# Side-chain swaps in a minibinder against an HTH HARE-type domain

The target was a bacterial HTH HARE-type domain-containing protein.

Target sequence: MENNAQKIAEQIKNLVDELATMSGGVSIKKQKTQKRESASLPKGATGALTLLTEDGFFDAPRDIATIMEKLKEIGRYYPQTSISMNLLNLTKRRIFNRLKDKDTKNWLYVLRK

Starting binder sequence: SEEDEEEGDNPESGARRFTRFTKDLLNKMLNGSEESEEDMRMEIDMLDEVVKNMAKEGLYPKEFIRKAKRAVSLLRLL

Predicted complex (target, then binder):
């Protein structure tokens, strides 16, 4: 009974292993992963967000809907899941700050530095 | 050109990133981290938001969503 934390951790480890197997083999029409490095073009939502940051877009706080519209304006289309995962990473790395808009309850993201 | 279709809209990529983030968070909680418990709790909350969005998008197997939700629930108990 007192080993609940160890049992919970083991269950999470098993779930992570199962999720990893599913995400590696569940691709519907995925034949190749992006392992070929194309360093000349920014890739993924992270690269696109970097371009927006360099343009000054994140000098003011932006919610995800506004971010996605701006990305569409430059020809980049990502699901909200992709954007939120990248914003999480940037916030963890303390490159962005996350603020909650009291009126809308939306999370806003802004360049910390 | 098919720019960016496989980067942002690829369910396999989204699932792999979610899985990797969950694994890294578990490791931080088990091995000790300089991150505060509040920061790690925020990460769990954001992962929960991601799973809910994945479920609504309908591009992921139900079994994946079920196990992902359970992993988040267990992380909250840890």

All structures and binding outcomes described here were predicted by computation, and none was measured in an assay.

## E43K/K67R

The binder's Glu43 lay against target Lys92, while its Lys67 touched target Leu15, Leu19 and Met22 and formed a salt bridge with Glu18. Carrying E43K/K67R, the modelled complex appeared less stable than with the starting binder, which remained the working design.

Arg67 kept the salt bridge but lost target Met22, as did binder Glu63. Lys43 brought a positive charge up to target Lys92. Either the lost packing or charge repulsion could have been responsible.

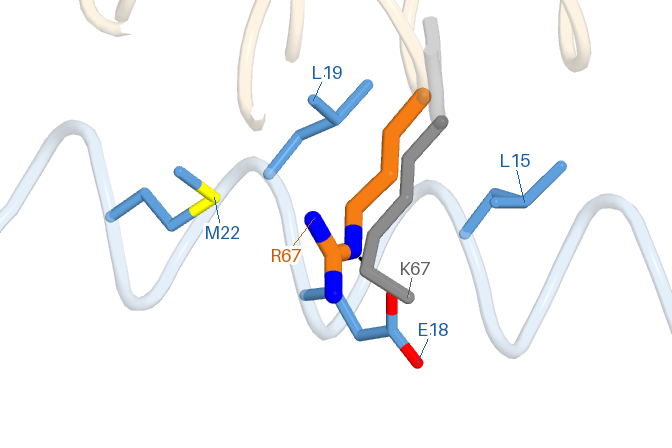
K67R beside target Leu15, Glu18, Leu19 and Met22, with the old side chain gray, the new one orange and target residues blue. The close-ups each come from a single predicted structure, whose polar contacts are dashed; the description keeps to bonds found in a majority of the models.

## T19V/F21K

Binder Thr19 rested on target Leu19 and Ala20, and binder Phe21 on target Met85, Leu88 and Lys92. The complex bearing T19V/F21K was predicted to be looser, and the working design stood.

Val19 preserved threonine's contacts. Lys21 hydrogen-bonded to target Asn89, but left Leu88 and put its charge near Lys92, making it the likelier cause.

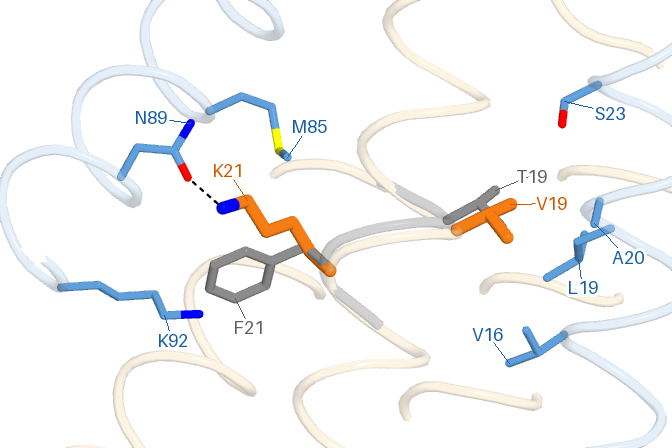
T19V/F21K with target Leu19, Ala20, Met85, Asn89 and Lys92.

## A71W/L77M

In the binder's third helix, Ala71 touched target Leu15, and Leu77 only grazed target Ile8. Modelling suggested that A71W/L77M would bind far less potently than the working design, so both swaps were dropped.

Met77 stayed peripheral. Trp71 reached target Ile12, Val16 and Leu19, while binder Thr22, Lys67 and Ala68 each lost a contact. The large ring may have crowded an already well-filled surface.

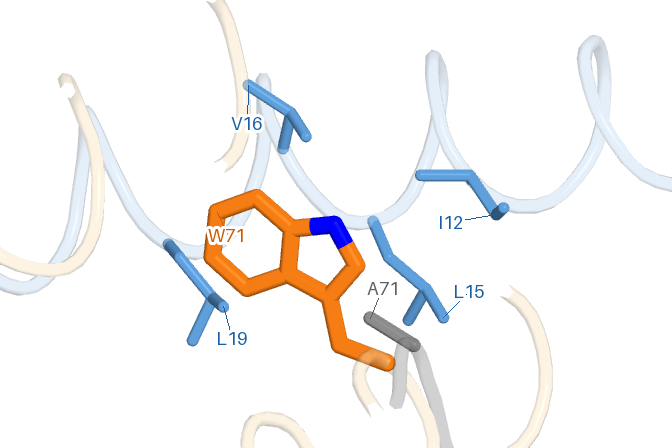
A71W with target Ile12, Leu15, Val16 and Leu19.

## E5A/R17W

Glu5, in the binder's opening loop, had no lasting target contact. Arg17, in its first helix, touched target Met85 and hydrogen-bonded to Asn86. E5A/R17W was a probable improvement in predicted binding and became the working design.

Trp17 spread across target Met85, Leu88 and Asn89, hydrogen-bonding to the last. Ala5 met target Lys43, and binder Asp9 gained a hydrogen bond to target Ser82. The broad indole ring plausibly suited this partly nonpolar patch, although neither swap was tried alone.

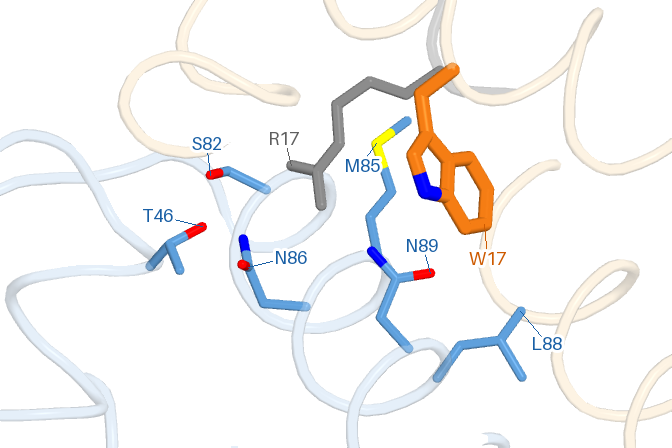
R17W with target Met85, Asn86, Leu88 and Asn89.

## E12P/M42K

Binder Glu12 brushed target Ser23 and Ser27, and Met42, in the binder's second helix, lay against target Thr91. E12P/M42K was predicted to destabilize the complex greatly and was not kept.

Pro12 had no steady partner, and Lys42 left target Thr91, only skimming Arg98. Binder Asp9 and Glu43 also lost contacts. Replacing a nonpolar packing residue with a positive charge near an arginine may have been costly.

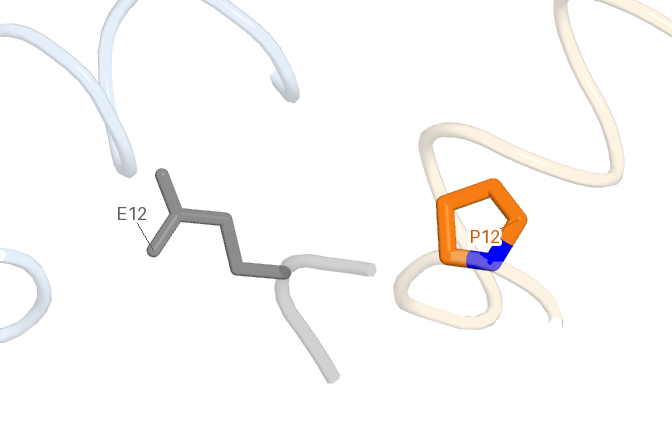
E12P, with the old binder laid onto the new pose and no target residue near enough to draw.

## F21K/L74R

Binder Phe21 now touched target Leu88 and Lys92, while binder Leu74 nestled among target Ile8, Gln11 and Ile12. With F21K/L74R, the computed complex appeared far less stable, and the working design was retained.

Lys21 again traded packing for a hydrogen bond to target Asn89. Arg74 kept target Ile12 but lost Ile8, and hydrogen-bonded to Gln11 in place of binder Arg70. Binder Glu35 and Glu43 gained salt bridges to target Lys92, but these apparently could not offset putting charges at two nonpolar sites.

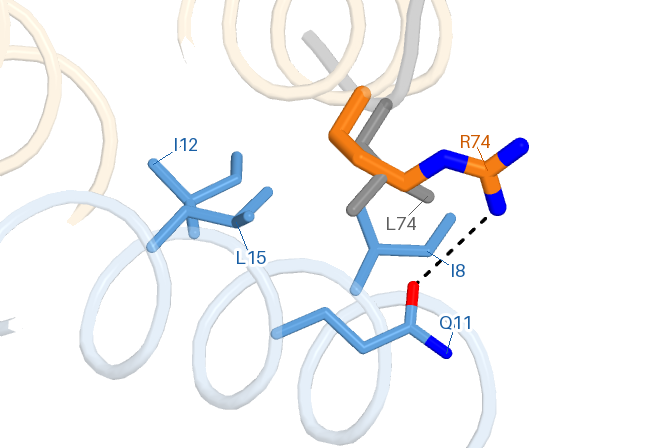
L74R with target Ile8, Gln11, Ile12 and Leu15.

## D4E/A5Q

In the binder's loop, Asp4 grazed target Thr46 and Ala5 touched target Lys43. The complex bearing D4E/A5Q was expected to be about as tight as before, so the working design stood.

Glu4 made no steady contact, and Gln5 merely brushed target Thr46. This suggested that alanine's contact with target Lys43 mattered little.

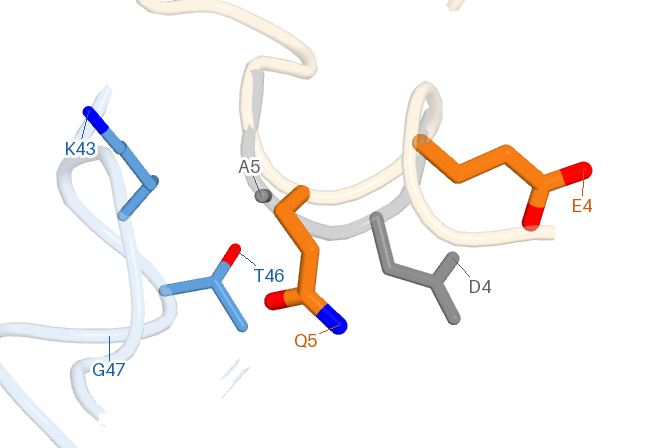
D4E/A5Q with target Lys43, Thr46 and Gly47.

## D4S/R16S

Binder Asp4 and Arg16 made only glancing contact with target Thr46 and Ser23, respectively. D4S/R16S was predicted to leave the binder far less potent than the working design and was discarded.

Ser4 had no regular partner, and Ser16 still skimmed target Ser23. These small changes did not explain the outcome. Elsewhere, binder Asp9, Phe21 and Met42 lost target Ser82, Leu88 and Thr91, respectively, hinting at a wider shift in fit.

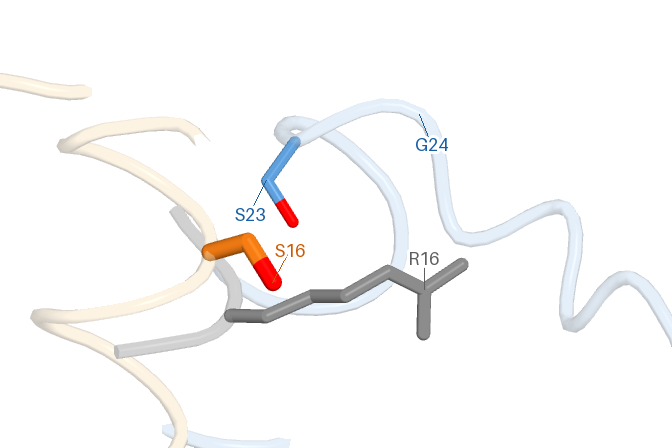
R16S with target Ser23 and Gly24.

## E6P/E57D

Glu6, in the binder's loop, lacked a steady contact. Binder Glu57 hydrogen-bonded to the backbone of target Gln80 and Thr81, and also bonded to and leaned on the Thr81 side chain. The prediction for E6P/E57D was a probable improvement, and it became the working design.

Pro6 settled against target Met85. The shorter Asp57 kept the hydrogen bonds, and binder Leu59 reached target Pro79, though binder Glu49 lost a salt bridge to target Arg98. Proline may have stiffened the loop while adding nonpolar contact, and aspartate may have allowed a closer approach.

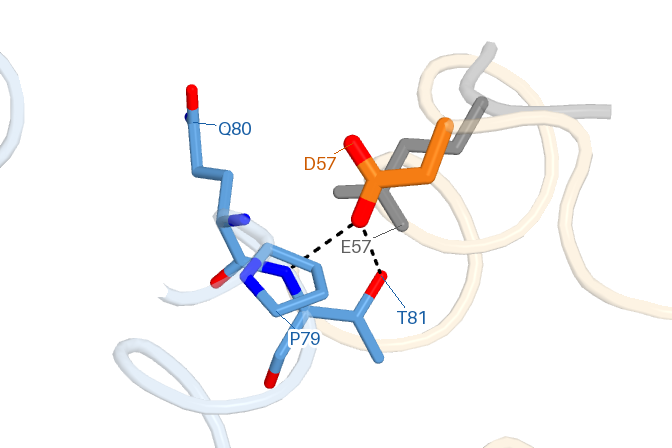
E57D with target Pro79, Gln80 and Thr81.

## G14A/D57E

Binder Gly14 lay just within reach of target Met85, and binder Asp57 hydrogen-bonded to target Gln80 and Thr81. G14A/D57E was computed to destabilize the complex, so the working design kept glycine and aspartate.

Ala14 only brushed target Thr81 and Met85. Glu57 made the same hydrogen bonds, but binder Asn53 and Tyr60 lost contacts with target Thr81, and binder Leu59 left target Pro79. The longer acid may have held this region away, although an effect of Ala14 could not be excluded.

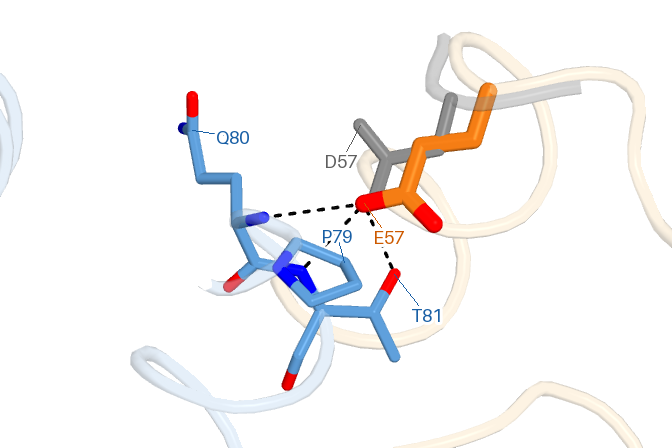
D57E with target Pro79, Gln80 and Thr81.

## D45A/L75V

Binder Asp45 grazed target Arg98, and binder Leu75 rested against target Ile12. Carrying D45A/L75V, the modelled complex appeared less stable than with the working design, and the swaps were set aside.

Both new residues kept the same neighbours, and binder Met42 gained contact with target Arg98, so the contacts offered no clear explanation. Valine's lower helix propensity or the loss of a negative charge near the arginine might have contributed.

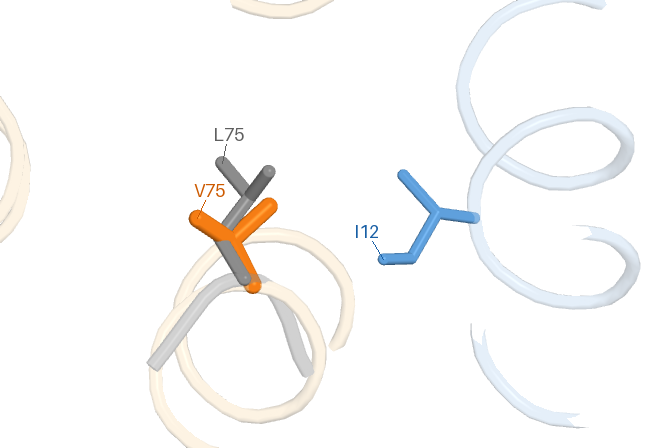
L75V with target Ile12.

## F21L/E63Q

Binder Phe21 lay against target Leu88 and Lys92, and binder Glu63 against target Met22. The complex bearing F21L/E63Q was predicted to be much looser, and the working design was left unchanged.

Leu21 and Gln63 touched the same residues, leaving the drop unexplained by contacts. Every design that replaced Phe21 had fared worse, suggesting that its flat ring mattered, though each had carried a second swap.

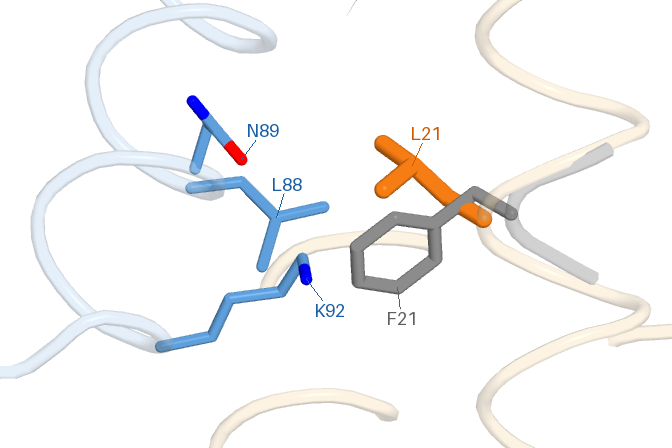
F21L with target Leu88, Asn89 and Lys92.

## G14N/N53D

Binder Gly14 offered only a faint contact with target Met85. Binder Asn53 hydrogen-bonded to target Gln80 and Ser84 and, through the backbone, to Thr81. G14N/N53D was predicted to make the binder more potent and became the working design.

Asp53 preserved that network. Asn14 fitted against target Thr81 and Met85 and hydrogen-bonded to Ser82. Binder Pro6 gained contacts with target Thr46, Asn86 and Asn89, while binder Phe18, Asp57 and Leu59 each lost an interaction. Asparagine's reach and polar tip, which glycine and alanine lack, may have helped, as might the new charge on Asp53.

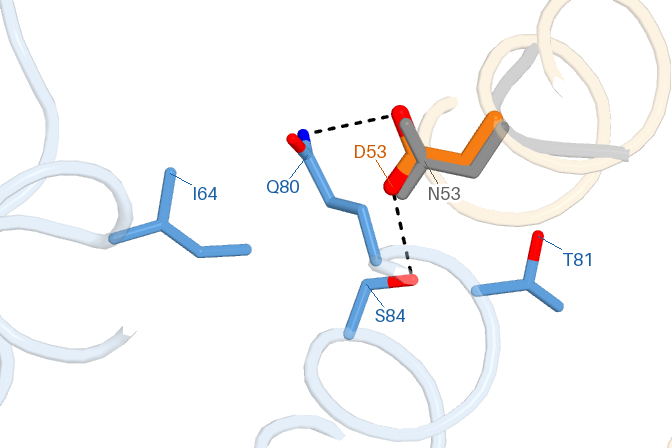
N53D with target Gln80, Thr81 and Ser84.

## F18L/E43Q

Binder Phe18 skimmed target Leu19, and binder Glu43 touched target Leu88 and Lys92. In predicted binding, F18L/E43Q was probably a wash, and it was not adopted.

Leu18 grazed target Met85, and Gln43 kept only target Lys92. In the binder's loop, Asp9 lost target Ala45 and Tyr78, while Glu7 and Gly8 gained backbone hydrogen bonds. Neither the ring at position 18 nor the negative charge at 43 seemed essential.

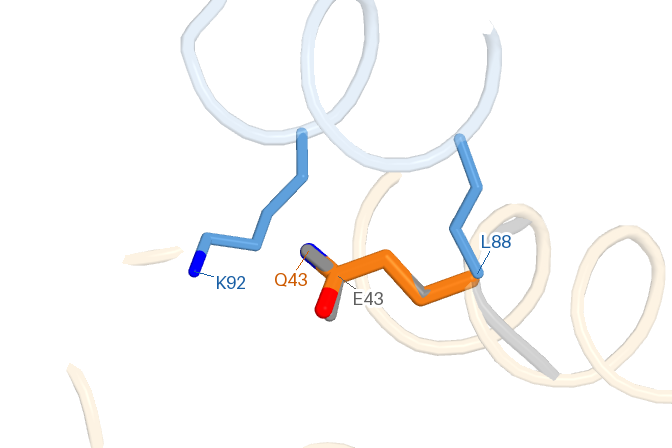
E43Q with target Leu88 and Lys92.

## E2N/E12K

Binder Glu2 and Glu12 sat at the fringe, brushing target Arg93 and Ser23, respectively. E2N/E12K was computed to leave the stability of the complex about the same, and the working design stood.

Asn2 had no steady contact, and Lys12 touched target Gly24. Binder Asp9 again lost target Ala45 and Tyr78, suggesting that those contacts were dispensable.

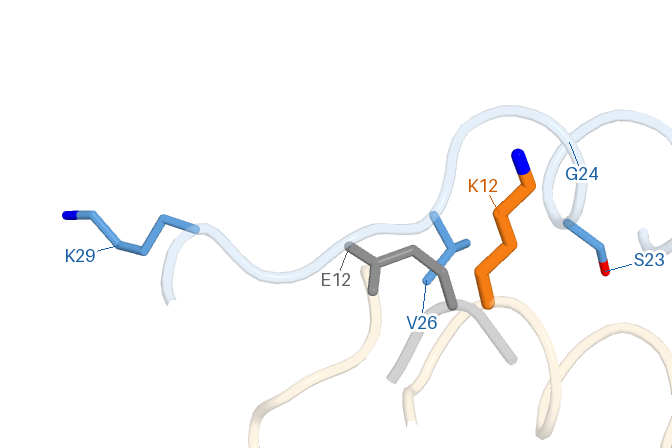
E12K with target Ser23, Gly24, Val26 and Lys29.

## E7Q/E12P

Binder Glu7 had no lasting partner, and binder Glu12 lightly touched target Ser23. With E7Q/E12P, the modelled complex appeared about as stable as with the working design, which was kept.

Neither new residue engaged the target consistently. Tolerance of Pro12 here pointed to M42K as the likelier cause of the earlier E12P/M42K result, although the surrounding sequence had since changed.

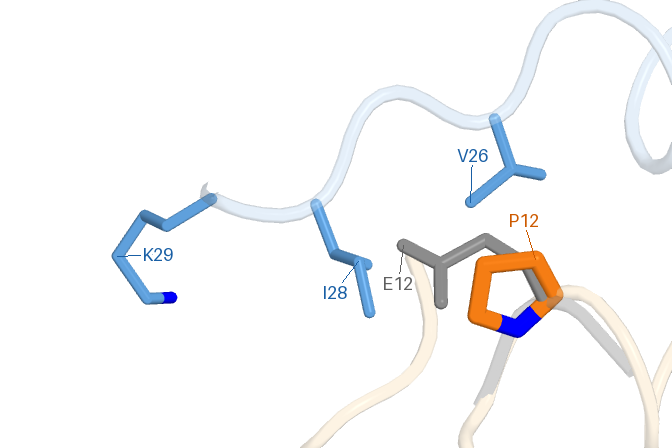
E12P with target Val26, Ile28 and Lys29.

## What the predictions favored for this target

The best design carried E5A/E6P/G14N/R17W/N53D/E57D. It was predicted to bind far better than the starting binder, with a confidently modelled interface.

Final binder sequence: SEEDAPEGDNPESNARWFTRFTKDLLNKMLNGSEESEEDMRMEIDMLDEVVKDMAKDGLYPKEFIRKAKRAVSLLRLL

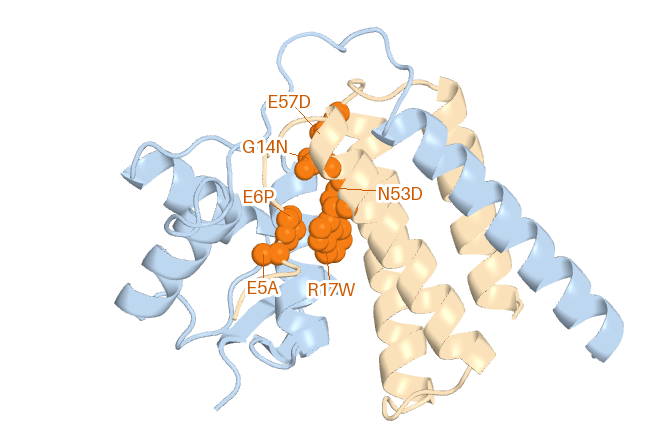
The final complex, with the target pale blue, the binder pale orange and side chains that differ from the start as orange spheres.

The predictions favored nonpolar cover for two target surfaces. Along the target helix running through Ile8, Ile12, Leu15 and Leu19, the binder supplied Leu26, Phe64, Leu74, Leu75 and Leu78, with a small Ala71 among them and Lys67 pairing with target Glu18. Around target Met85, Leu88 and Thr91, the favored designs had aromatic rings at binder positions 17 and 21, methionines at 42 and 46, and proline at 6.

The target's polar stretch from Gln80 to Ser84 was best matched by short hydrogen-bonding side chains: binder Asn14, Asp53 and Asp57. Binder Asp39 and Glu49 complemented target Arg94 and Arg98. Binder positions 2, 5, 7, 12 and 18 appeared tolerant of the swaps tried.

Because swaps came in pairs, individual assignments remained inferences. On that evidence, the predictions argued against positive charge at binder positions 21, 42, 43 and 74, bulk at 71, and smaller side chains at 16, 21 and 75.